The target is a DUF2007 domain-containing protein from Planctomycetia.

Target sequence: MRVDICSREDMETQALLLQALAEIGAIPDQGAILDLPLGQGLHRFIAPDGMLTVFADAWGVDLEGPDDLVQRVQMAMAKA

Starting minibinder: QSVEGAARRFENLAREVLAARGNFSASEIFNILADAQEEVLDLFVRALEREGDPEMLRKGAELFSRLRSIQRRVMRIVQ

Backbone model:
Amino acid sequence: MRVDICSREDMETQALLLQALAEIGAIPDQGAILDLPLGQGLHRFIAPDGMLTVFADAWGVDLEGPDDLVQRVQMAMAKA
Amino acid sequence: QSVEGAARRFENLAREVLAARGNFSASEIFNILADAQEEVLDLFVRALEREGDPEMLRKGAELFSRLRSIQRRVMRIVQ
Repeated sequence: MRVDICSREDMETQALLLQALAEIGAIPDQGAILDLPLGQGLHRFIAPDGMLTVFADAWGVDLEGPDDLVQRVQMAMAKA
Repeated sequence: QSVEGAARRFENLAREVLAARGNFSASEIFNILADAQEEVLDLFVRALEREGDPEMLRKGAELFSRLRSIQRRVMRIVQ
């Protein structure tokens, strides 16, 4: 499942995304340091039950991963 | 430098990085395509500032949807 999250310039929504990832136990792969706004690139997060990828480019920020994990992140973002 | 020319370069790069994917990491391939897509976007914005009609907006939306689809397919293959 891959979903559009926000624009590259939307620091508030990107912060909510990172908060939601942390809430479900997804941590940055390889000890990455995360700044806002997210730099252009592919940002991987390892959760106990799978992997999530955040893509950042000129068109925006996307989240991809197993359907249940993506839905849990979206739910966590909506409750913040 | 035209929007169409930059879009062709993006499509050519997509084919080339897939053909040589053993030589690049997924992150490198993503960045190569993201940089090329940014060039297309920059040229489109400049053209929009000069002309700025609704037809150009529609054509741009169709073009960038296609470029994103290409990028997503490439990343599915190399990731």

Binding was never measured, and every structure and outcome described here is a computed prediction.

The first variant, E38L, replaces a glutamate on the binder's second helix that only grazes the target's Gln40 and Ala58. It ranks lower than the starting design, which remains the baseline. The model finds no reliable placement for it. So light a contact explains little, though this edge of the interface may prefer a polar side chain.

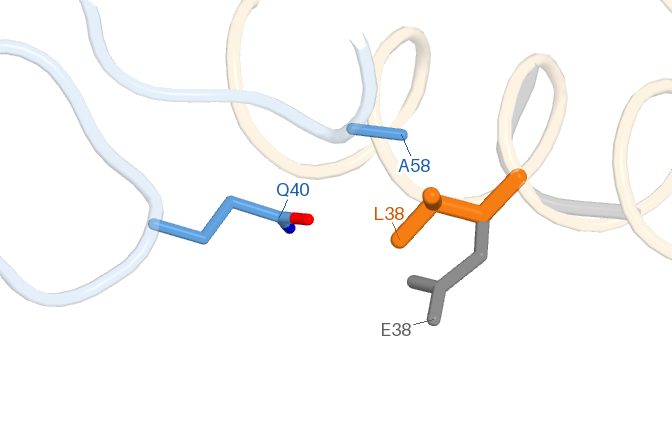
E38L, overlaid on the earlier pose near target Gln40 and Ala58, with the old side chain in gray, the new one in orange and target residues in blue. Throughout, dashed lines are the polar contacts of just the one model drawn; the discussion ignores those that don't recur across predictions.

F30Y adds a hydroxyl to a second-helix ring that rests against target Gly41, Phe55, Ala56 and Asp57. By the model, this variant is less likely to bind than the baseline. Its position on the target becomes uncertain, perhaps because the site offers the hydroxyl neither room nor a hydrogen-bond partner.

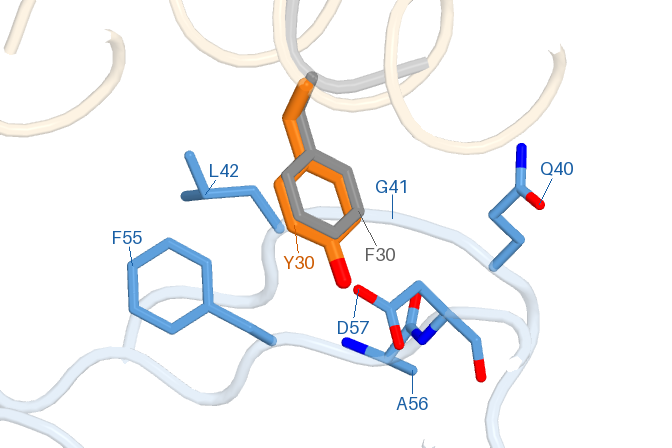
F30Y, overlaid on the earlier pose among target Gln40, Gly41, Leu42, Phe55, Ala56 and Asp57.

E62R+F64K alters the binder's third helix, where Glu62 has no lasting contact with the target and Phe64 lies against target Trp59. The pair is predicted to boost binding and becomes the baseline. Arg62 also finds no steady partner, Lys64 keeps the Trp59 contact, and binder Gln71 gains a hydrogen bond to target Arg2. Lysine can lay its methylene chain along an indole while its charge stays solvated, which may suit this spot, but either substitution could account for the gain.

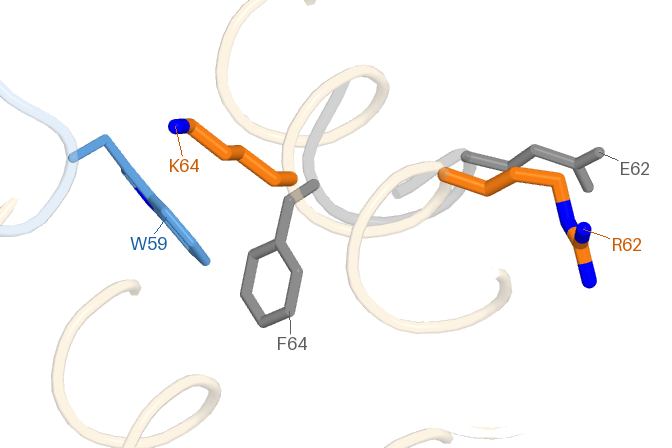
E62R+F64K, shown with target Trp59.

In A26M+R72Q, the second-helix alanine only brushes target Leu42 and Arg44. The third-helix arginine forms salt bridges with target Asp4 and Asp62 and lies against Arg2 despite their like charges. The variant ranks far lower, with no dependable bound arrangement. Losing the salt bridges is a plausible cause, although crowding by methionine may contribute.

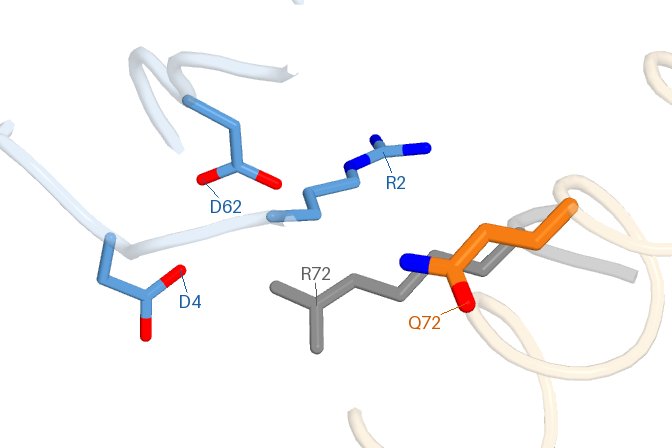
R72Q, shown with target Arg2, Asp4 and Asp62.

N31Y+D35S changes neighboring turns of the second helix: Asn31 lightly touches target Gln40 and Gly41, and Asp35 hydrogen-bonds to that glutamine. Predicted binding is greatly diminished, and the model cannot settle on a complex. Serine may be too short to reach Gln40, or tyrosine too bulky to fit beside it.

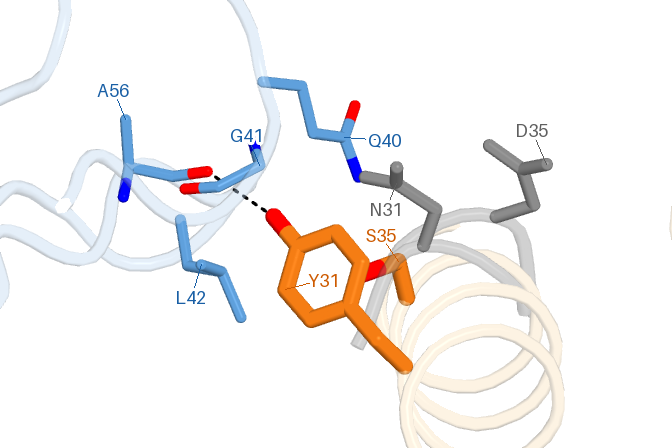
N31Y+D35S, shown with target Gln40, Gly41, Leu42 and Ala56.

F30V puts a small, branched side chain in place of the binder ring that covers target Gly41 and Phe55 through Asp57. The model rates it far less likely to bind and gives it no convincing placement. Valine probably cannot span this patch of strand. Together with the tyrosine result, this suggests a site that favors both the size and the nonpolar rim of phenylalanine.

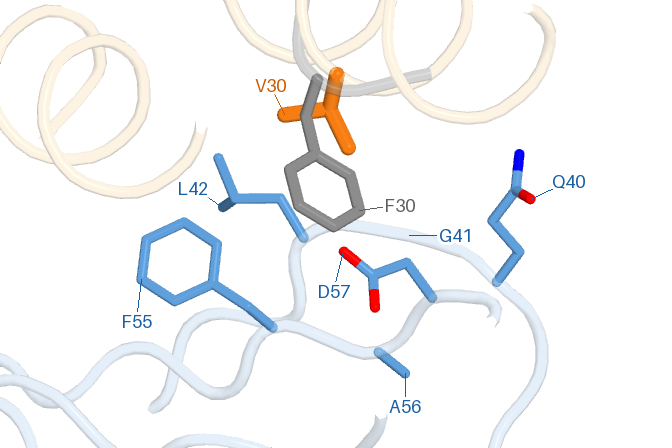
F30V, overlaid on the earlier pose among target Gln40, Gly41, Leu42, Phe55, Ala56 and Asp57.

L41H replaces a second-helix leucine that leans on target Trp59. It ranks higher and is carried forward with E62R+F64K. Histidine retains the tryptophan contact and also reaches target Ala58. A flat, partly polar ring may fit this target loop better than a branched hydrocarbon does.

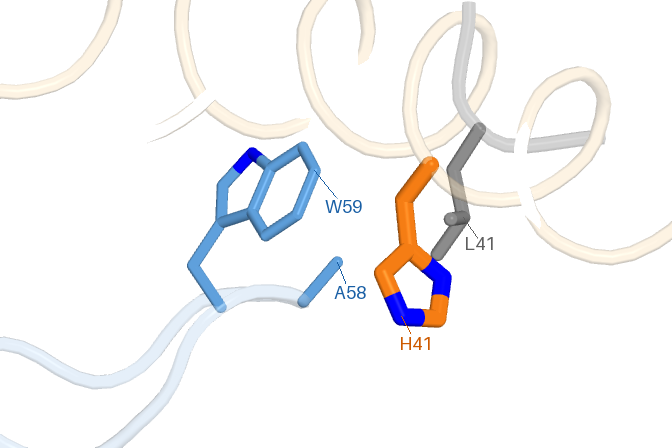
L41H, shown with target Ala58 and Trp59.

E38R+K64F reverses the charge of binder Glu38, which now rests on target Ala58, and returns binder Lys64, beside target Trp59, to phenylalanine. The combination is predicted to diminish binding sharply. No trustworthy complex emerges, so there are no new contacts to interpret. The result agrees with the earlier hints in favor of Glu38 and Lys64, without separating their effects.

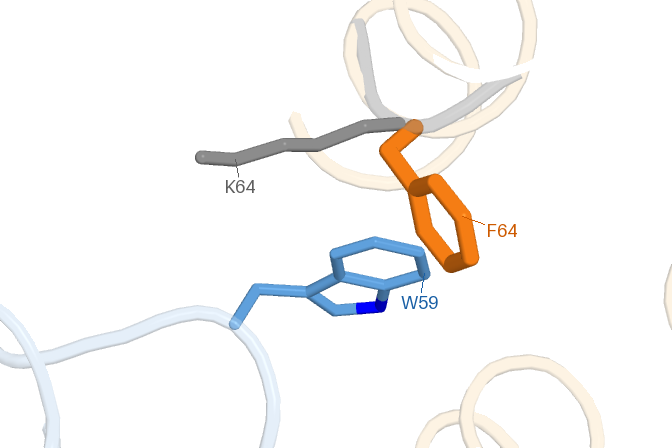
K64F, overlaid on the earlier pose beside target Trp59.

D35N+M75F modifies the binder aspartate that hydrogen-bonds to target Gln40 and the third-helix methionine that sits on target Phe55. This variant ranks far below the baseline. Asn35 keeps the hydrogen bond, and Phe75 touches target Leu42 as well as Phe55. Binder Leu63 and Lys64 gain contacts with target Trp59 and Asp4, respectively, but binder Phe30 loses touch with target Asp57, and binder Gln79 loses a hydrogen bond to target Glu64. The rigid ring may shift the binder's seating, or the charge of Asp35 may matter.

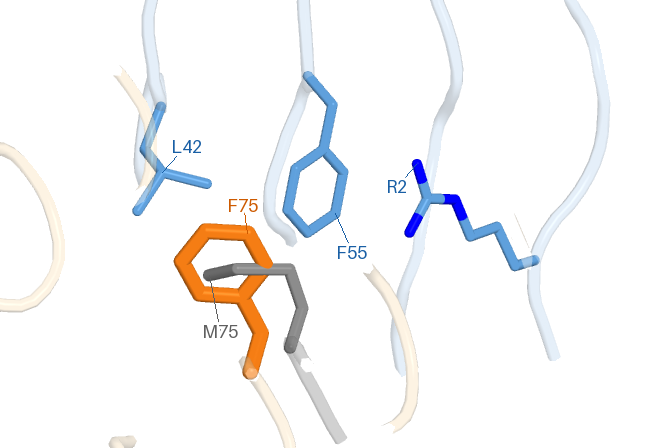
M75F, shown with target Arg2, Leu42 and Phe55.

Q37Y+Q79R replaces a second-helix glutamine lying against target Trp59 and the binder's last residue, which hydrogen-bonds to target Glu64. The ranking is essentially unchanged, and the baseline stays. Tyr37 contacts target Ala58 and Trp59, hydrogen-bonding to the latter, while Arg79 makes a backbone hydrogen bond with target Arg44. Binder Phe10 and Leu67 now press on Trp59 in place of His41 and Lys64, though the lysine gains a backbone hydrogen bond there. Gains and losses appear to cancel.

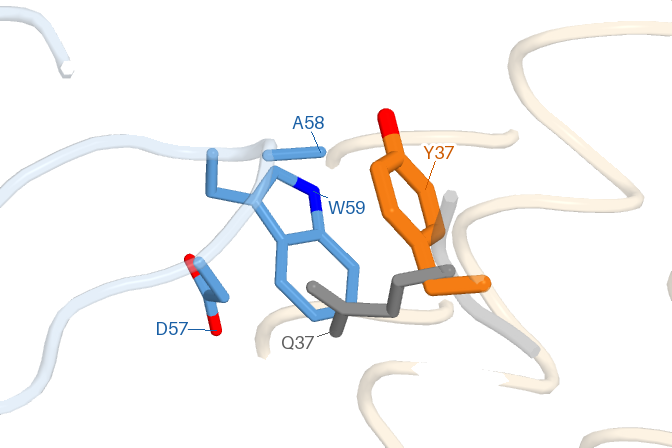
Q37Y, shown with target Asp57, Ala58 and Trp59.

F30Q+N31H changes adjacent binder residues. In the baseline, Phe30 covers target Gly41, Leu42 and Phe55 through Asp57, and Asn31 hydrogen-bonds to target Gln40. Binding becomes much less likely, by the model, and the bound orientation is unresolved. Loss of the phenyl ring would fit the other results at position 30, but the histidine may share responsibility.

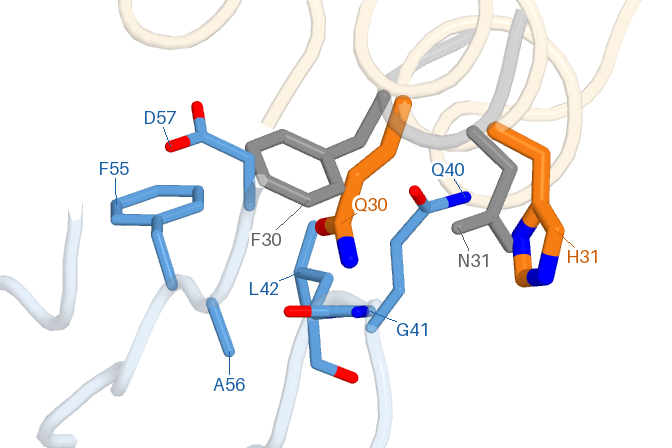
F30Q+N31H, overlaid on the earlier pose among target Gln40, Gly41, Leu42, Phe55, Ala56 and Asp57.

P54E+Q71E introduces two glutamates into the third helix, where Pro54 has no steady target contact and Gln71 hydrogen-bonds to target Arg2. The variant ranks far higher, and both substitutions join the baseline. Glu71 forms a salt bridge with Arg2 despite lying near the target's acidic Asp57, and binder Gln79 adds a hydrogen bond to target Arg44. The new charge pair is an attractive explanation, though replacing proline could also help by steadying the helix.

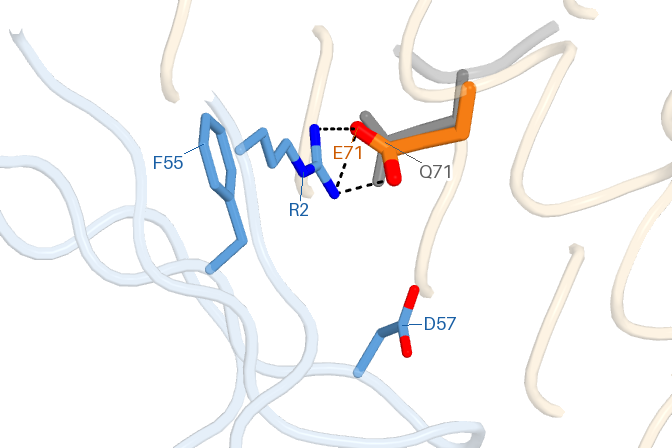
Q71E, shown with target Arg2, Phe55 and Asp57.

A7V+R46A alters the first and second helices at positions that make no regular contact with the target. Predicted binding is diminished. Neither new residue engages the target, while binder Glu38 and Leu67 gain contacts with target Ala58 and Trp59, respectively. These contacts do not explain the decline, which might originate in the binder's own fold.

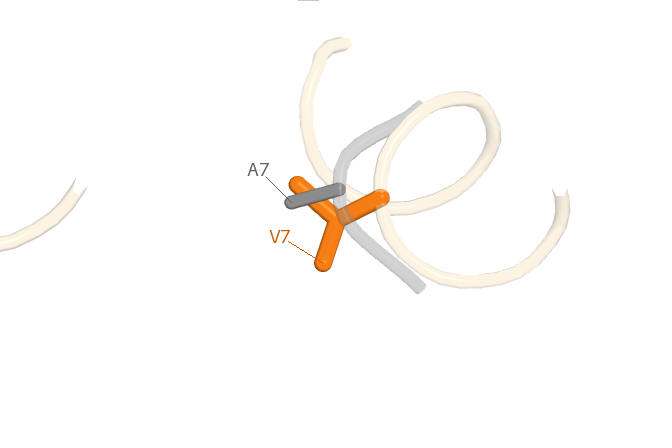
A7V, with no target residue near enough to draw.

A7V+Q37K pairs the same first-helix substitution with a change to binder Gln37, which lies against target Trp59 and hydrogen-bonds to it. By the model, this variant is about as likely to bind as the baseline, and it is not retained. Val7 remains out of contact. Lys37 forms a salt bridge with target Asp57 and meets Trp59 through packing and a backbone hydrogen bond. Other binder residues gain contacts on that loop, but Arg68 leaves target Trp59 and Arg72 loses its salt bridge to target Asp4, possibly offsetting the gains.

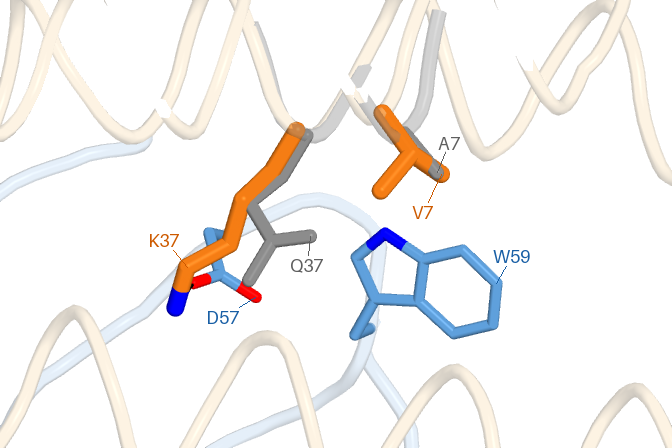
A7V+Q37K, shown with target Asp57 and Trp59.

H41M+Q79Y replaces the binder histidine resting on target Ala58 and Trp59, along with the terminal glutamine that hydrogen-bonds to target Arg44 and Glu64. It ranks far lower. Met41 touches the same residues as histidine, and Tyr79 spreads over target Leu42, Arg44, Thr53 and Phe55, with a hydrogen bond to Thr53. This broader contact may be a poor exchange for glutamine's hydrogen bonds, or methionine may fit the loop less well than a ring.

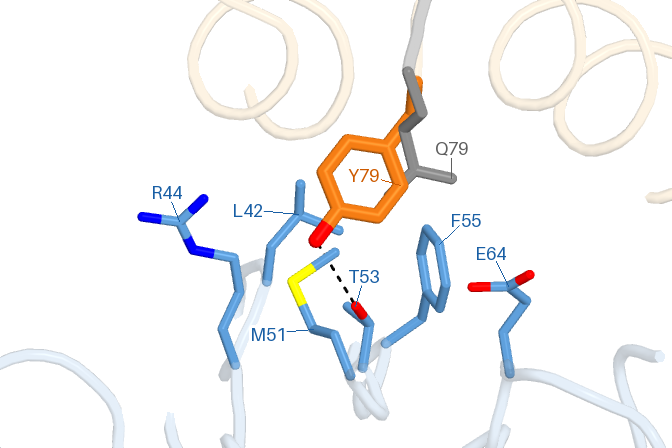
Q79Y, shown with target Leu42, Arg44, Met51, Thr53, Phe55 and Glu64.

Q37E+R76E places acids at binder Gln37, a partner of target Trp59, and at third-helix Arg76, which has no persistent target contact. The pair is predicted to diminish binding greatly. Glu37 preserves the packing and hydrogen bond with Trp59 but brings negative charge close to target Asp57, while Glu76 stays unengaged. Repulsion is a reasonable inference, since variants with tyrosine or lysine at 37 hold their rank. The charge reversal at 76 could add to it by making the binder more negative overall.

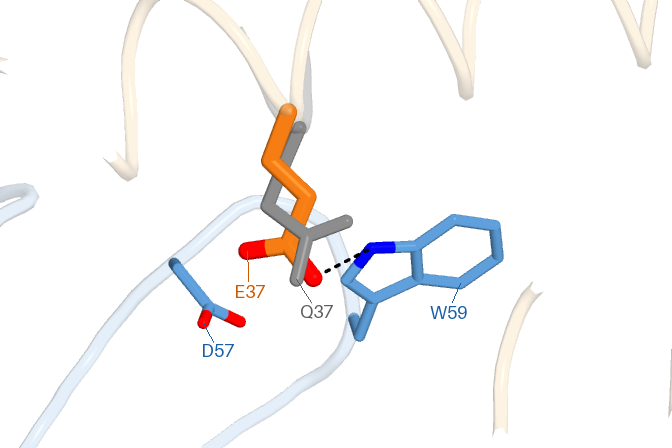
Q37E, shown with target Asp57 and Trp59.

The best design is therefore L41H+P54E+E62R+F64K+Q71E, which ranks far higher than the starting design and has a confidently modelled interface.

Final sequence: QSVEGAARRFENLAREVLAARGNFSASEIFNILADAQEEVHDLFVRALEREGDEEMLRKGARLKSRLRSIERRVMRIVQ

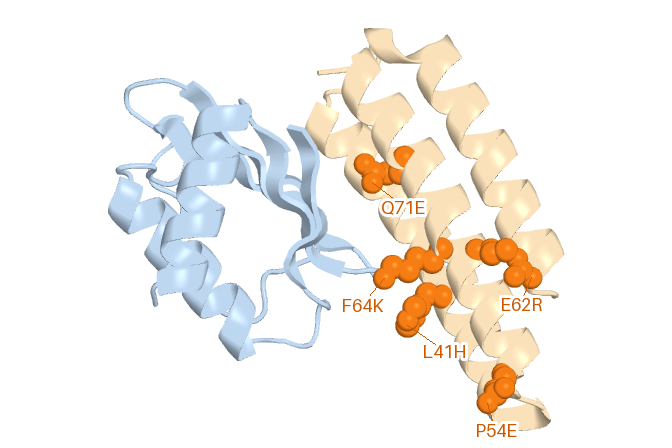
The final complex, with the target in pale blue, the binder in pale orange and side chains that differ from the start as orange spheres.

The predictions favor a binder that covers the target's strands around Phe55 with nonpolar side chains: phenylalanine at binder position 30, the best-supported preference, and methionine at 75. Around target Trp59, they favor side chains that combine packing with polarity, namely the binder's Gln37, His41, Lys64 and Arg68, although only the benefit of His41 is isolated by a single substitution.

The favored charges complement those of the target, with binder Arg68 and Arg72 facing target Asp4 and Asp62, Arg68 also reaching Asp57, and binder Glu71 paired with target Arg2. Hydrogen bonds complete the interface, from binder Asn31 and Asp35 to target Gln40, and from binder Gln79 to target Arg44 and Glu64.

In the binder, the predictions argue against shrinking or hydroxylating Phe30 and against leucine at 38. Paired substitutions warn, less conclusively, against neutralizing Arg72 or Asp35, placing an acid at 37, or adding large aromatic rings at 31, 75 or 79. Extra contacts alone do not raise predicted binding on this surface, particularly when established salt bridges or hydrogen bonds are lost in exchange.